Fitting a minibinder to a Bacillus UspA domain-containing protein

A surface that mixes nonpolar side chains, exposed backbone and charges of both signs sets a binder competing demands. It must shield the nonpolar groups from water while finding partners for any polar groups it covers along the way. A site formed by helices, a strand and loops on a UspA domain-containing protein from Bacillus posed this problem for an 89-residue minibinder.

Target sequence: MRSIIVPIDGSRQSLAALRFAITIAKALGDELVLLSVHGSSQILGENMLRDAAAIAGQEGVPYRTKVRVGGNPTIEISFEANDPDVRCIVMGLRGSGSDAASGKTLGSVSQGLLQLVKCPITFVPYGD

Starting binder sequence: MSIVEILKKFAEENGYEFFEVPEEDPSMKGVLFKGLSEEEAEEVAEAFSKLYPGVEIKPFKDMVYASLPKDDKKSYEDLLEALEKAKKQ

The two are predicted to dock like this:
Amino acid sequence: MRSIIVPIDGSRQSLAALRFAITIAKALGDELVLLSVHGSSQILGENMLRDAAAIAGQEGVPYRTKVRVGGNPTIEISFEANDPDVRCIVMGLRGSGSDAASGKTLGSVSQGLLQLVKCPITFVPYGD
Amino acid sequence: MSIVEILKKFAEENGYEFFEVPEEDPSMKGVLFKGLSEEEAEEVAEAFSKLYPGVEIKPFKDMVYASLPKDDKKSYEDLLEALEKAKKQ
Repeated sequence: MRSIIVPIDGSRQSLAALRFAITIAKALGDELVLLSVHGSSQILGENMLRDAAAIAGQEGVPYRTKVRVGGNPTIEISFEANDPDVRCIVMGLRGSGSDAASGKTLGSVSQGLLQLVKCPITFVPYGD
Repeated sequence: MSIVEILKKFAEENGYEFFEVPEEDPSMKGVLFKGLSEEEAEEVAEAFSKLYPGVEIKPFKDMVYASLPKDDKKSYEDLLEALEKAKKQ
């Protein structure tokens, strides 16, 4: 069984990405890896994953959660994607909620991942 | 020779893949090596930590990430010496 990595930062965009990933995982029989990269707190990272895990569980999709604390989000996501069982990453266009109001930072995390990972990446735009 | 050119040469001579990583702090340069053994990744990370104290260096499986000051003028020879010391520990 292969896996799909879904970075979760608590934003609506990351949850939209999750819902798309559920569709793919059901179609392909994949497991979801719900990944939080939190700057300072394991517990806050786990809290960010709670809603995402509930959604995956309600949909009957196998999943596991992973919290990484500190570090560069681009690097932490690429480390998880190094696993040969990873089919792809499914994520929002923007990597963090800090730029949500302006929309100006279009995927600094996303752009870094394009340089670093060998697996496909799916970017899910947030609908209005 | 810039730090990036020194590290790229190191990667080429050892057969590692080399990537530049964007950093939010403009005074820092992120680099990632891939294709190391886990033992090599730990040894390289230890050598970088000794050469560049106080910076973020992270081994992970077959990879090593380092966020280094852009204006550090360490030479490739200094890097090789640090690697040899780390391997003998």

Every complex described here was computed, so both the structures and the binding outcomes were predictions rather than measurements. Each trial made one or more swaps in the parent sequence, meaning the best binder up to that point, and only an improved variant replaced it. The starting binder could not be placed on the target with confidence.

In trial 1, the Phe60→His variant had higher predicted affinity for the target than the starting sequence. His60, on the binder's third strand, lay against target Phe79 and formed a hydrogen bond to that residue's backbone. Histidine keeps a flat ring while adding nitrogens that can hydrogen bond, which plausibly suited a spot where a nonpolar side chain adjoined accessible backbone. The uncertain starting model offered no contacts for comparison. His60 was carried forward.

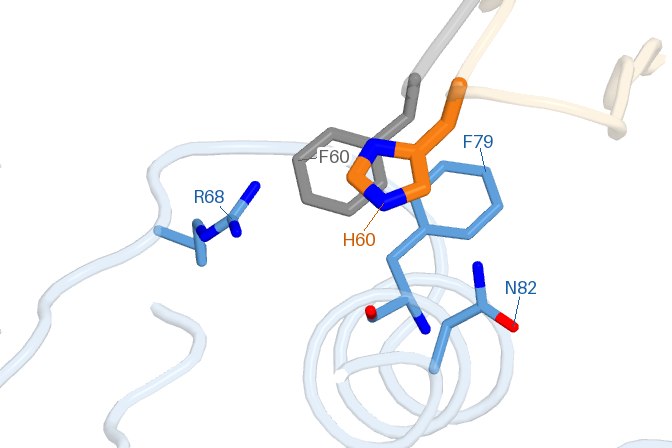
Phe60→His beside target Arg68, Phe79 and Asn82, with the old side chain in gray, the new one in orange and target residues in blue. In every panel, a dashed line is a polar contact in that particular model; the text counts only contacts that most of the models share.

Trial 2, Tyr65→Phe, brought a decline in predicted affinity from the parent sequence. Tyr65, on the binder's fourth strand, had rested against target Ile75, but with phenylalanine the binder's placement became uncertain. Since the swap removed only a hydroxyl group, the ring alone was apparently insufficient, although the packing contact did not explain why. Tyrosine stayed.

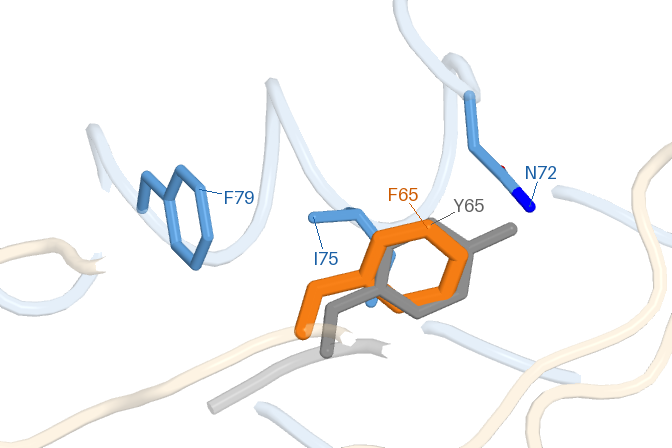
Tyr65→Phe with target Asn72, Ile75 and Phe79.

In trial 3, calculations indicated that Phe19→His favored complex formation. Phe19, on the binder's first strand, had touched target Gln115 and Leu116, whereas histidine met only Leu116. Elsewhere, binder Val21 reached target Leu116, and binder Glu56 and Lys58 gained hydrogen bonds to the backbone of target Gly71 and Val69, respectively. The smaller, more polar ring may have let the whole sheet settle more favorably. His19 joined the parent sequence.

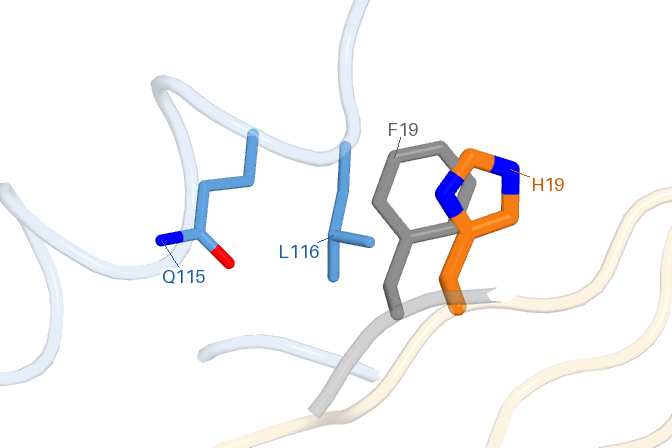
Phe19→His with target Gln115 and Leu116.

The variant in trial 4, Pro22→Arg/Leu32→Gly/Lys34→Arg/His60→Ala, had far lower predicted affinity than the parent sequence. Binder Leu32, on the second strand, had covered target Ile75, Phe79 and Leu116. The backbone of binder Pro22 had bonded to target Asn72, while binder Lys34 and His60 had bonded to the target backbone at Leu116 and Phe79. No reliable arrangement survived. Stripping away the leucine and histidine side chains could have hollowed out the interface, but no single swap could be blamed, and all were discarded.

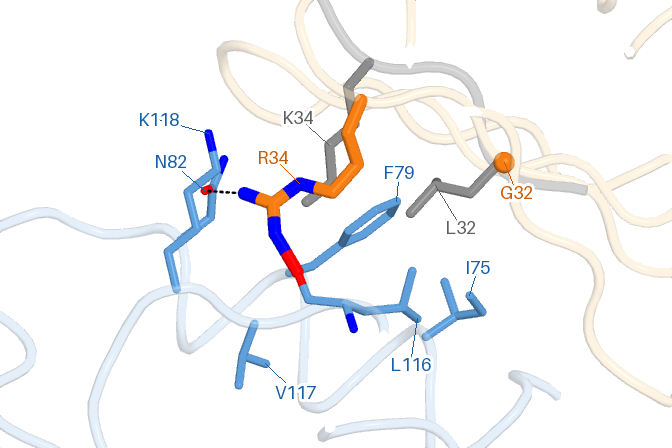
Lys34→Arg and Leu32→Gly with target Ile75, Phe79, Asn82, Leu116, Val117 and Lys118.

With Val21→Met in trial 5, modeled affinity declined. Methionine occupied the same first-strand position against target Ile75 and Leu116 as valine, but binder Pro22 lost its backbone hydrogen bond to target Asn72, and binder Lys58 came close to the similarly charged target Arg68. The longer side chain found no new partner and may have nudged the binder out of position. Valine was retained.

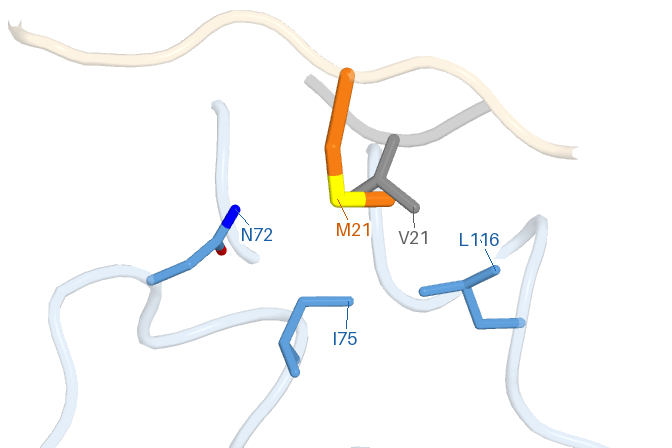
Val21→Met with target Asn72, Ile75 and Leu116.

Calculations for trial 6 indicated that Glu17→Gln/Glu56→Asn disfavored binding. Binder position 17 lost its glancing contact with target Lys118. In a binder loop, Asn56 removed a negative charge near target Glu76, but bonded to the backbone of target Gly70 instead of Gly71. Binder Val21 left target Leu116, and binder Lys58 and Asp62 lost hydrogen bonds to target Val69 and Asn82. Relief of repulsion seemingly did not repay these losses, and neither swap was kept.

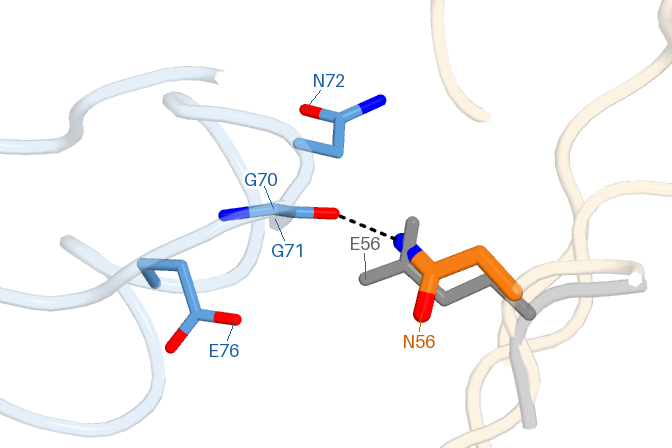
Glu56→Asn with target Gly70, Gly71, Asn72 and Glu76.

In trial 7, the Leu32→Ile/Tyr65→Arg variant had much lower predicted affinity. Binder Leu32 had packed against target Ile75, Phe79 and Leu116, and binder Tyr65 against target Asn72 and Ile75, but the variant had no well-defined position. Isoleucine branches closer to the backbone than leucine, and arginine would bring a charge to a largely nonpolar contact. Either could have spoiled the fit, and both were dropped.

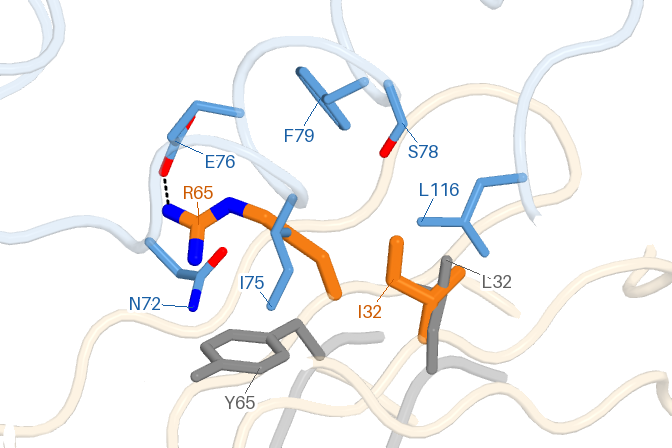
Tyr65→Arg and Leu32→Ile with target Asn72, Ile75, Glu76, Ser78, Phe79 and Leu116.

Trial 8, Glu17→Asp, produced no real departure from the predicted affinity of the parent sequence. Glu17, on the binder's first strand, had only grazed target Lys118, and the shorter aspartate made no persistent contact. That marginal interaction probably contributed little in this design. Glutamate remained.

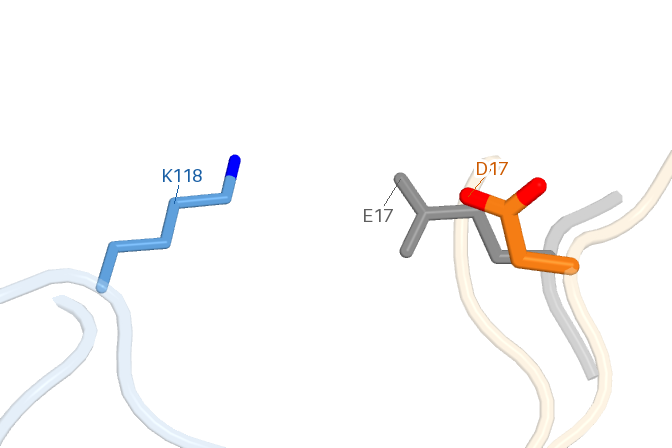
Glu17→Asp with target Lys118.

In trial 9, Lys29→Gln/Leu32→Phe was calculated to favor complex formation. Both swaps lay on the binder's second strand, where position 29 had no lasting target contact before or after. Phe32 covered target Ile75, Phe79 and Leu116, as leucine had. Binder Lys34 now touched target Asn82, and binder Lys61 formed a salt bridge with target Asp83, although binder Val21 left target Leu116 and binder Pro22 and Glu23 lost their hydrogen bonds to target Asn72. A broad ring may have filled the nonpolar patch better, but the swaps were not tested separately. Both were carried forward.

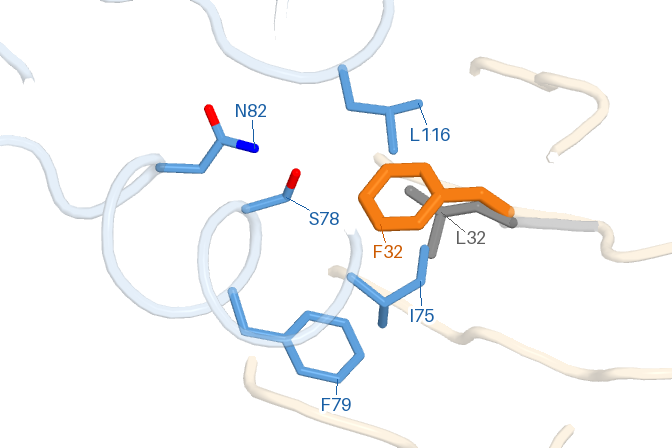
Leu32→Phe with target Ile75, Ser78, Phe79, Asn82 and Leu116.

The Val4→Thr/Pro22→Tyr variant of trial 10 had far lower predicted affinity than the new parent sequence. Position 4, in the binder's first helix, did not engage the target with either residue. Pro22, in a binder loop, had brushed target Asn72, while tyrosine found no regular partner. Farther away, binder Lys34 left target Asn82, and binder Glu56 lost its bond to target Gly71 and drew away from target Glu76. These changes suggested a shift across the interface, and the pair was set aside.

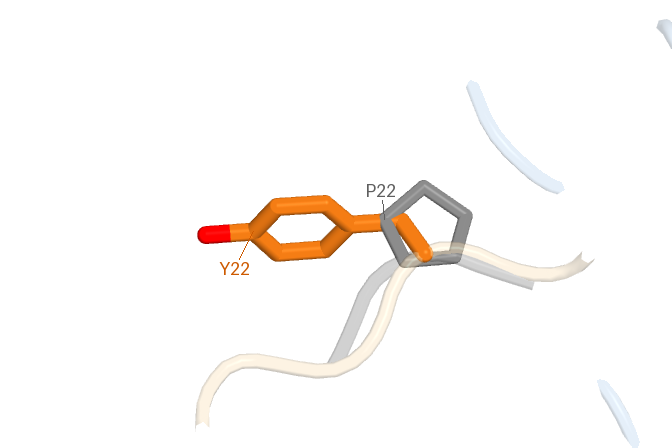
Pro22→Tyr in trial 10, with no target residue near enough to draw.

Trial 11 made Pro22→Tyr alone, and predicted affinity declined steeply. Tyrosine skimmed target Asn72 much as proline had, yet binder Glu56 and Lys58 lost their hydrogen bonds to the backbone of target Gly71 and Val69. This swap was therefore enough to cause a large loss in this parent sequence. Proline restricts backbone motion, and this particular design may have relied on that restraint to stay aligned. Proline stayed.

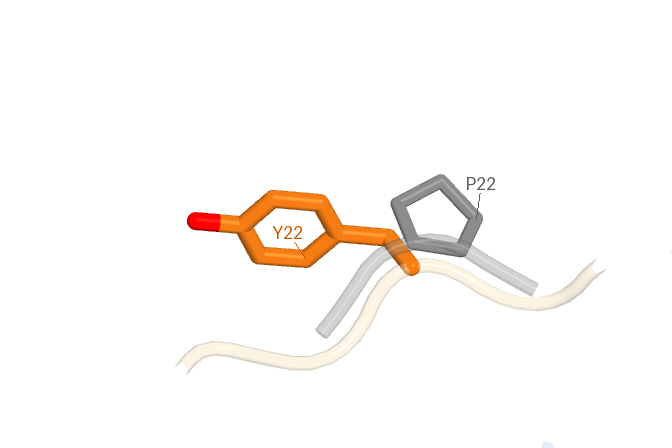
Pro22→Tyr in trial 11, with no target residue within drawing range.

Calculations for trial 12 indicated that Pro22→Tyr/Glu43→Phe strongly disfavored binding. Binder position 22 still scarcely met target Asn72, and position 43, in the binder's second helix, held no target contact in either form. The bonds from binder Glu56 and Lys58 to the target backbone disappeared again, along with the contact between binder Lys34 and target Asn82. The result resembled that of Tyr22 alone and revealed little about Phe43. Neither swap was adopted.

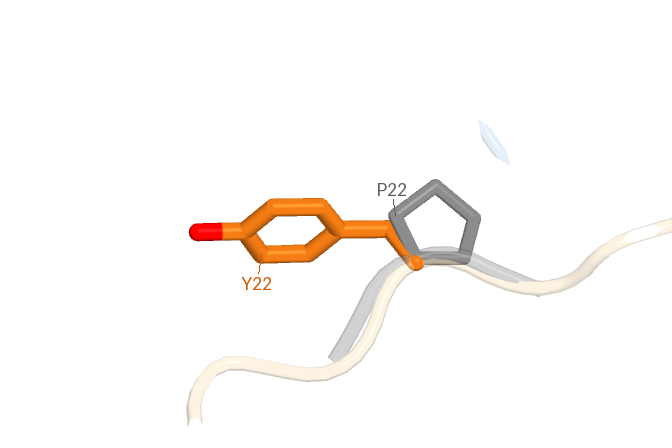
Pro22→Tyr in trial 12, with no target residue close enough to show.

In trial 13, the Lys58→His variant had far lower predicted affinity. Lys58, on the binder's third strand, had formed a salt bridge with target Glu76, bonded to the backbone of target Val69 and lain against target Phe79, despite the nearby positive charge of target Arg68. With histidine, the complex could no longer be modeled confidently. A shorter, mostly neutral side chain probably could not replace lysine's combination of a long nonpolar stem and a charged tip. Lysine was retained.

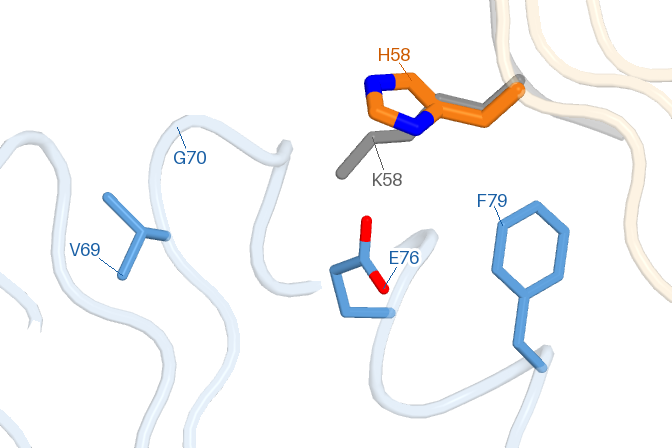
Lys58→His with target Val69, Gly70, Glu76 and Phe79.

Trial 14, Pro69→Lys, gave a decline in computed affinity. Neither residue at this position on the binder's fourth strand made sustained contact with the target. Nevertheless, binder Lys34 parted from target Asn82, and binder Glu56 lost both its bond to target Gly71 and its proximity to target Glu76. Local contacts offered no explanation, though removing proline might have loosened the binder's fold. The swap was discarded.

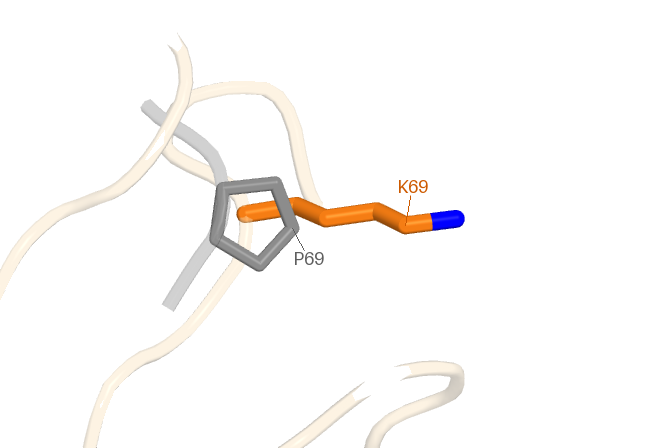
Pro69→Lys, with no target residue near enough to draw.

In trial 15, calculations indicated that Glu43→Phe/Val44→Ala/Leu51→Lys/Glu84→Lys favored complex formation. The first three positions lay in the binder's second helix and the other in its third, and none engaged the target before or after. Binder Pro22 and Glu23 regained their hydrogen bonds to target Asn72, while binder Phe32 and Lys34 lost contact with target Phe79 and Asn82, respectively. The benefit was presumably indirect, perhaps through helix packing or a less negative overall charge, and could not be assigned to one swap. All four entered the parent sequence.

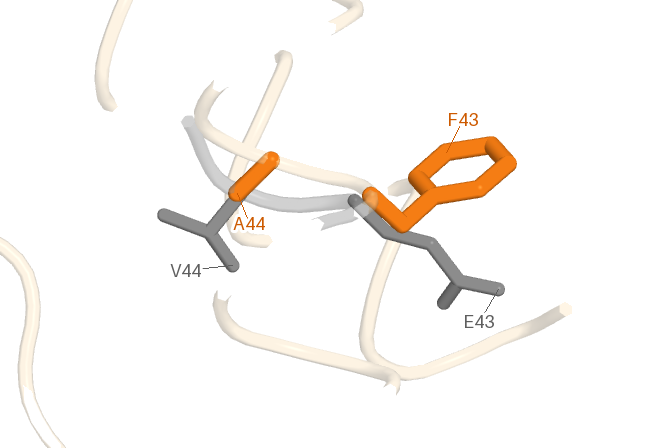
Glu43→Phe and Val44→Ala, with no target residue within drawing range.

The Lys58→Phe/Met63→Gln variant of trial 16 had much lower predicted affinity and no dependable placement. Binder Lys58 had engaged target Val69, Glu76 and Phe79, and Met63, on the binder's fourth strand, had rested on target Phe79 and Asn82. Phenylalanine could supply neither lysine's salt bridge nor its side-chain hydrogen bonding, and glutamine made position 63 more polar. As with histidine earlier, losing the charged tip at position 58 was a plausible cause, although Gln63 may have contributed. Both swaps were rejected.

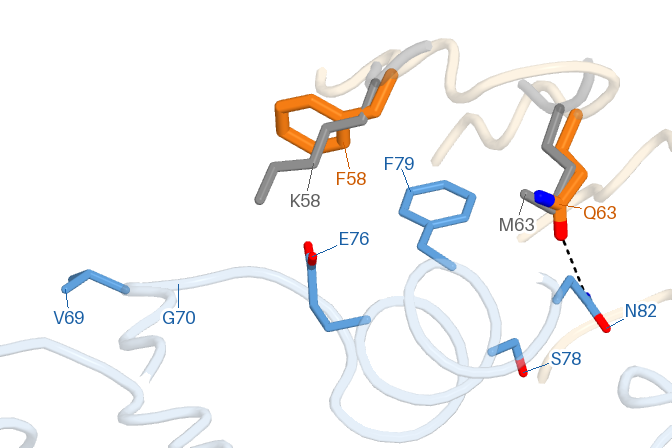
Lys58→Phe/Met63→Gln with target Val69, Gly70, Glu76, Ser78, Phe79 and Asn82.

With Glu23→Ser/Glu56→His in trial 17, predicted affinity fell sharply. Both positions lay in binder loops. Serine lost the hydrogen bond to target Asn72, and histidine merely grazed target Gly71, whose backbone glutamate had bonded. Binder Lys58 also lost its bond to target Val69. Neither renewed contact between binder Val21 and target Leu116 nor removal of the charge near target Glu76 compensated, suggesting that the hydrogen bonds together mattered more. The parent sequence was unchanged.

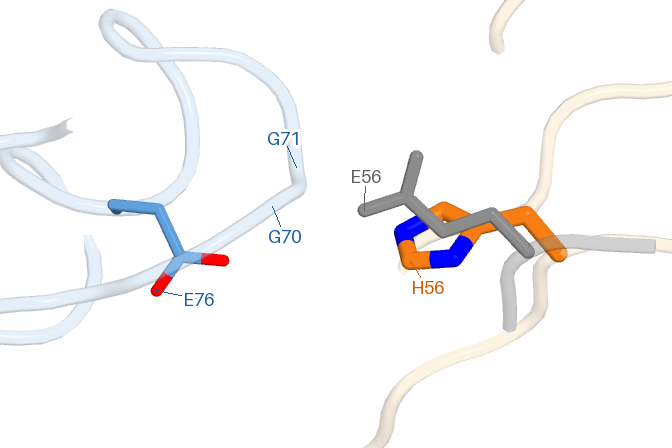
Glu56→His with target Gly70, Gly71 and Glu76.

In trial 18, Ile57→Thr/Pro59→Ala was calculated to favor binding. These residues flanked Lys58 on the binder's third strand and had no stable target contact in either form. However, binder Val21 regained target Leu116, binder Phe32 regained target Phe79, and binder Glu56 settled against target Gly70. Threonine suits strands, and replacing proline restores a backbone NH, so the pair may have improved the shape of the sheet that presented the contact residues. Both were carried forward, with their separate contributions unknown.

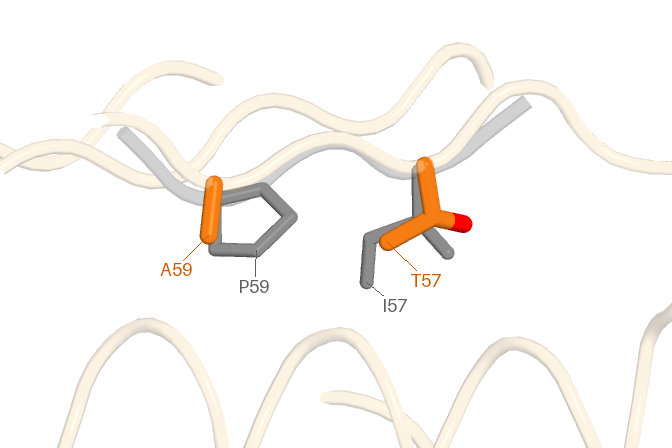
Ile57→Thr/Pro59→Ala, with no target residue close enough to show.

In trial 19, the Pro22→Tyr variant had predicted affinity similar to that of the parent sequence. Tyrosine kept the backbone hydrogen bond to target Asn72 and also reached target Ser108, while binder Val21 and Phe32 lost contact with target Leu116 and Phe79, respectively. These changes may have balanced. A swap that had been very costly was now tolerated, perhaps because the intervening helix and strand swaps made the binder less dependent on proline. With no gain, Pro22 remained.

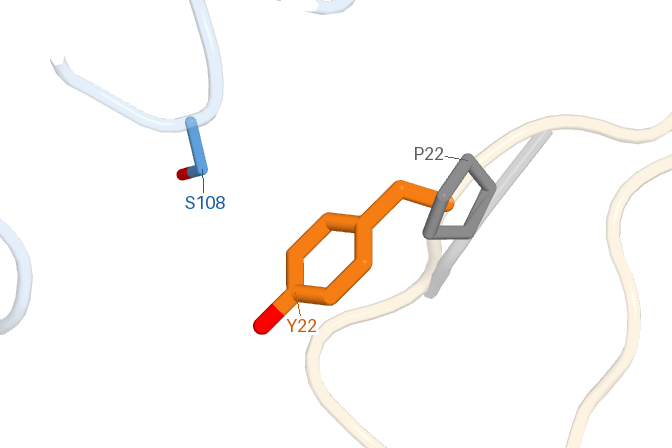
Pro22→Tyr with target Ser108.

The best design overall came from trial 18 and carried Phe19→His/Lys29→Gln/Leu32→Phe/Glu43→Phe/Val44→Ala/Leu51→Lys/Ile57→Thr/Pro59→Ala/Phe60→His/Glu84→Lys. It was predicted to bind far better than the starting binder, with a confidently modeled interface.

Final binder sequence: MSIVEILKKFAEENGYEFHEVPEEDPSMQGVFFKGLSEEEAEFAAEAFSKKYPGVETKAHKDMVYASLPKDDKKSYEDLLEALKKAKKQ

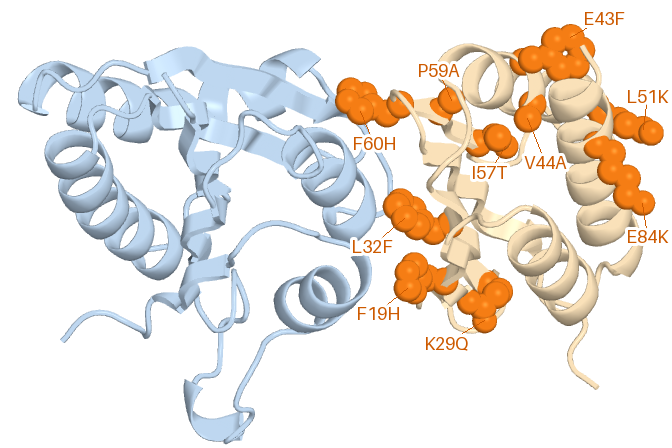
The whole final complex, with the target in pale blue, the binder in pale orange and side chains that differ from the start as orange spheres.

The predictions favored a binder sheet that covered the target's Ile75, Phe79 and Leu116 with closely fitting side chains. In the best design, aromatic Phe32 spanned that patch, supported on the binder by compact Val21, flexible, nonpolar Met63, and Tyr65, whose hydroxyl appeared to matter. Histidine was preferred to phenylalanine at binder positions 19 and 60, where nonpolar surface met polar groups at target Gln115 and the backbone of target Phe79.

Around that patch, the predictions favored polar side chains with enough reach to find their partners. Binder Lys58 appeared central, joining target Val69, Glu76 and Phe79, while binder Glu56 held the backbone of target Gly71. Binder Glu23 and the backbone of Pro22 bonded to target Asn72, and the backbone of binder Glu20 to target Gln115. Binder Lys61 paired with target Asp83, and binder Glu17 and Lys34 met target Lys118 through a salt bridge and packing, respectively.

The models disfavored variants that replaced binder Lys58, Glu56 or Tyr65, lengthened Val21, or placed glycine or isoleucine at position 32, although several of these swaps were tested only in combination. Proline was the safer residue at binder position 22, since tolerance of tyrosine depended on the rest of the sequence. Above all, the predictions favored keeping the hydrogen bonds to the target backbone at Val69 and Gly71, even at the price of like charges nearby.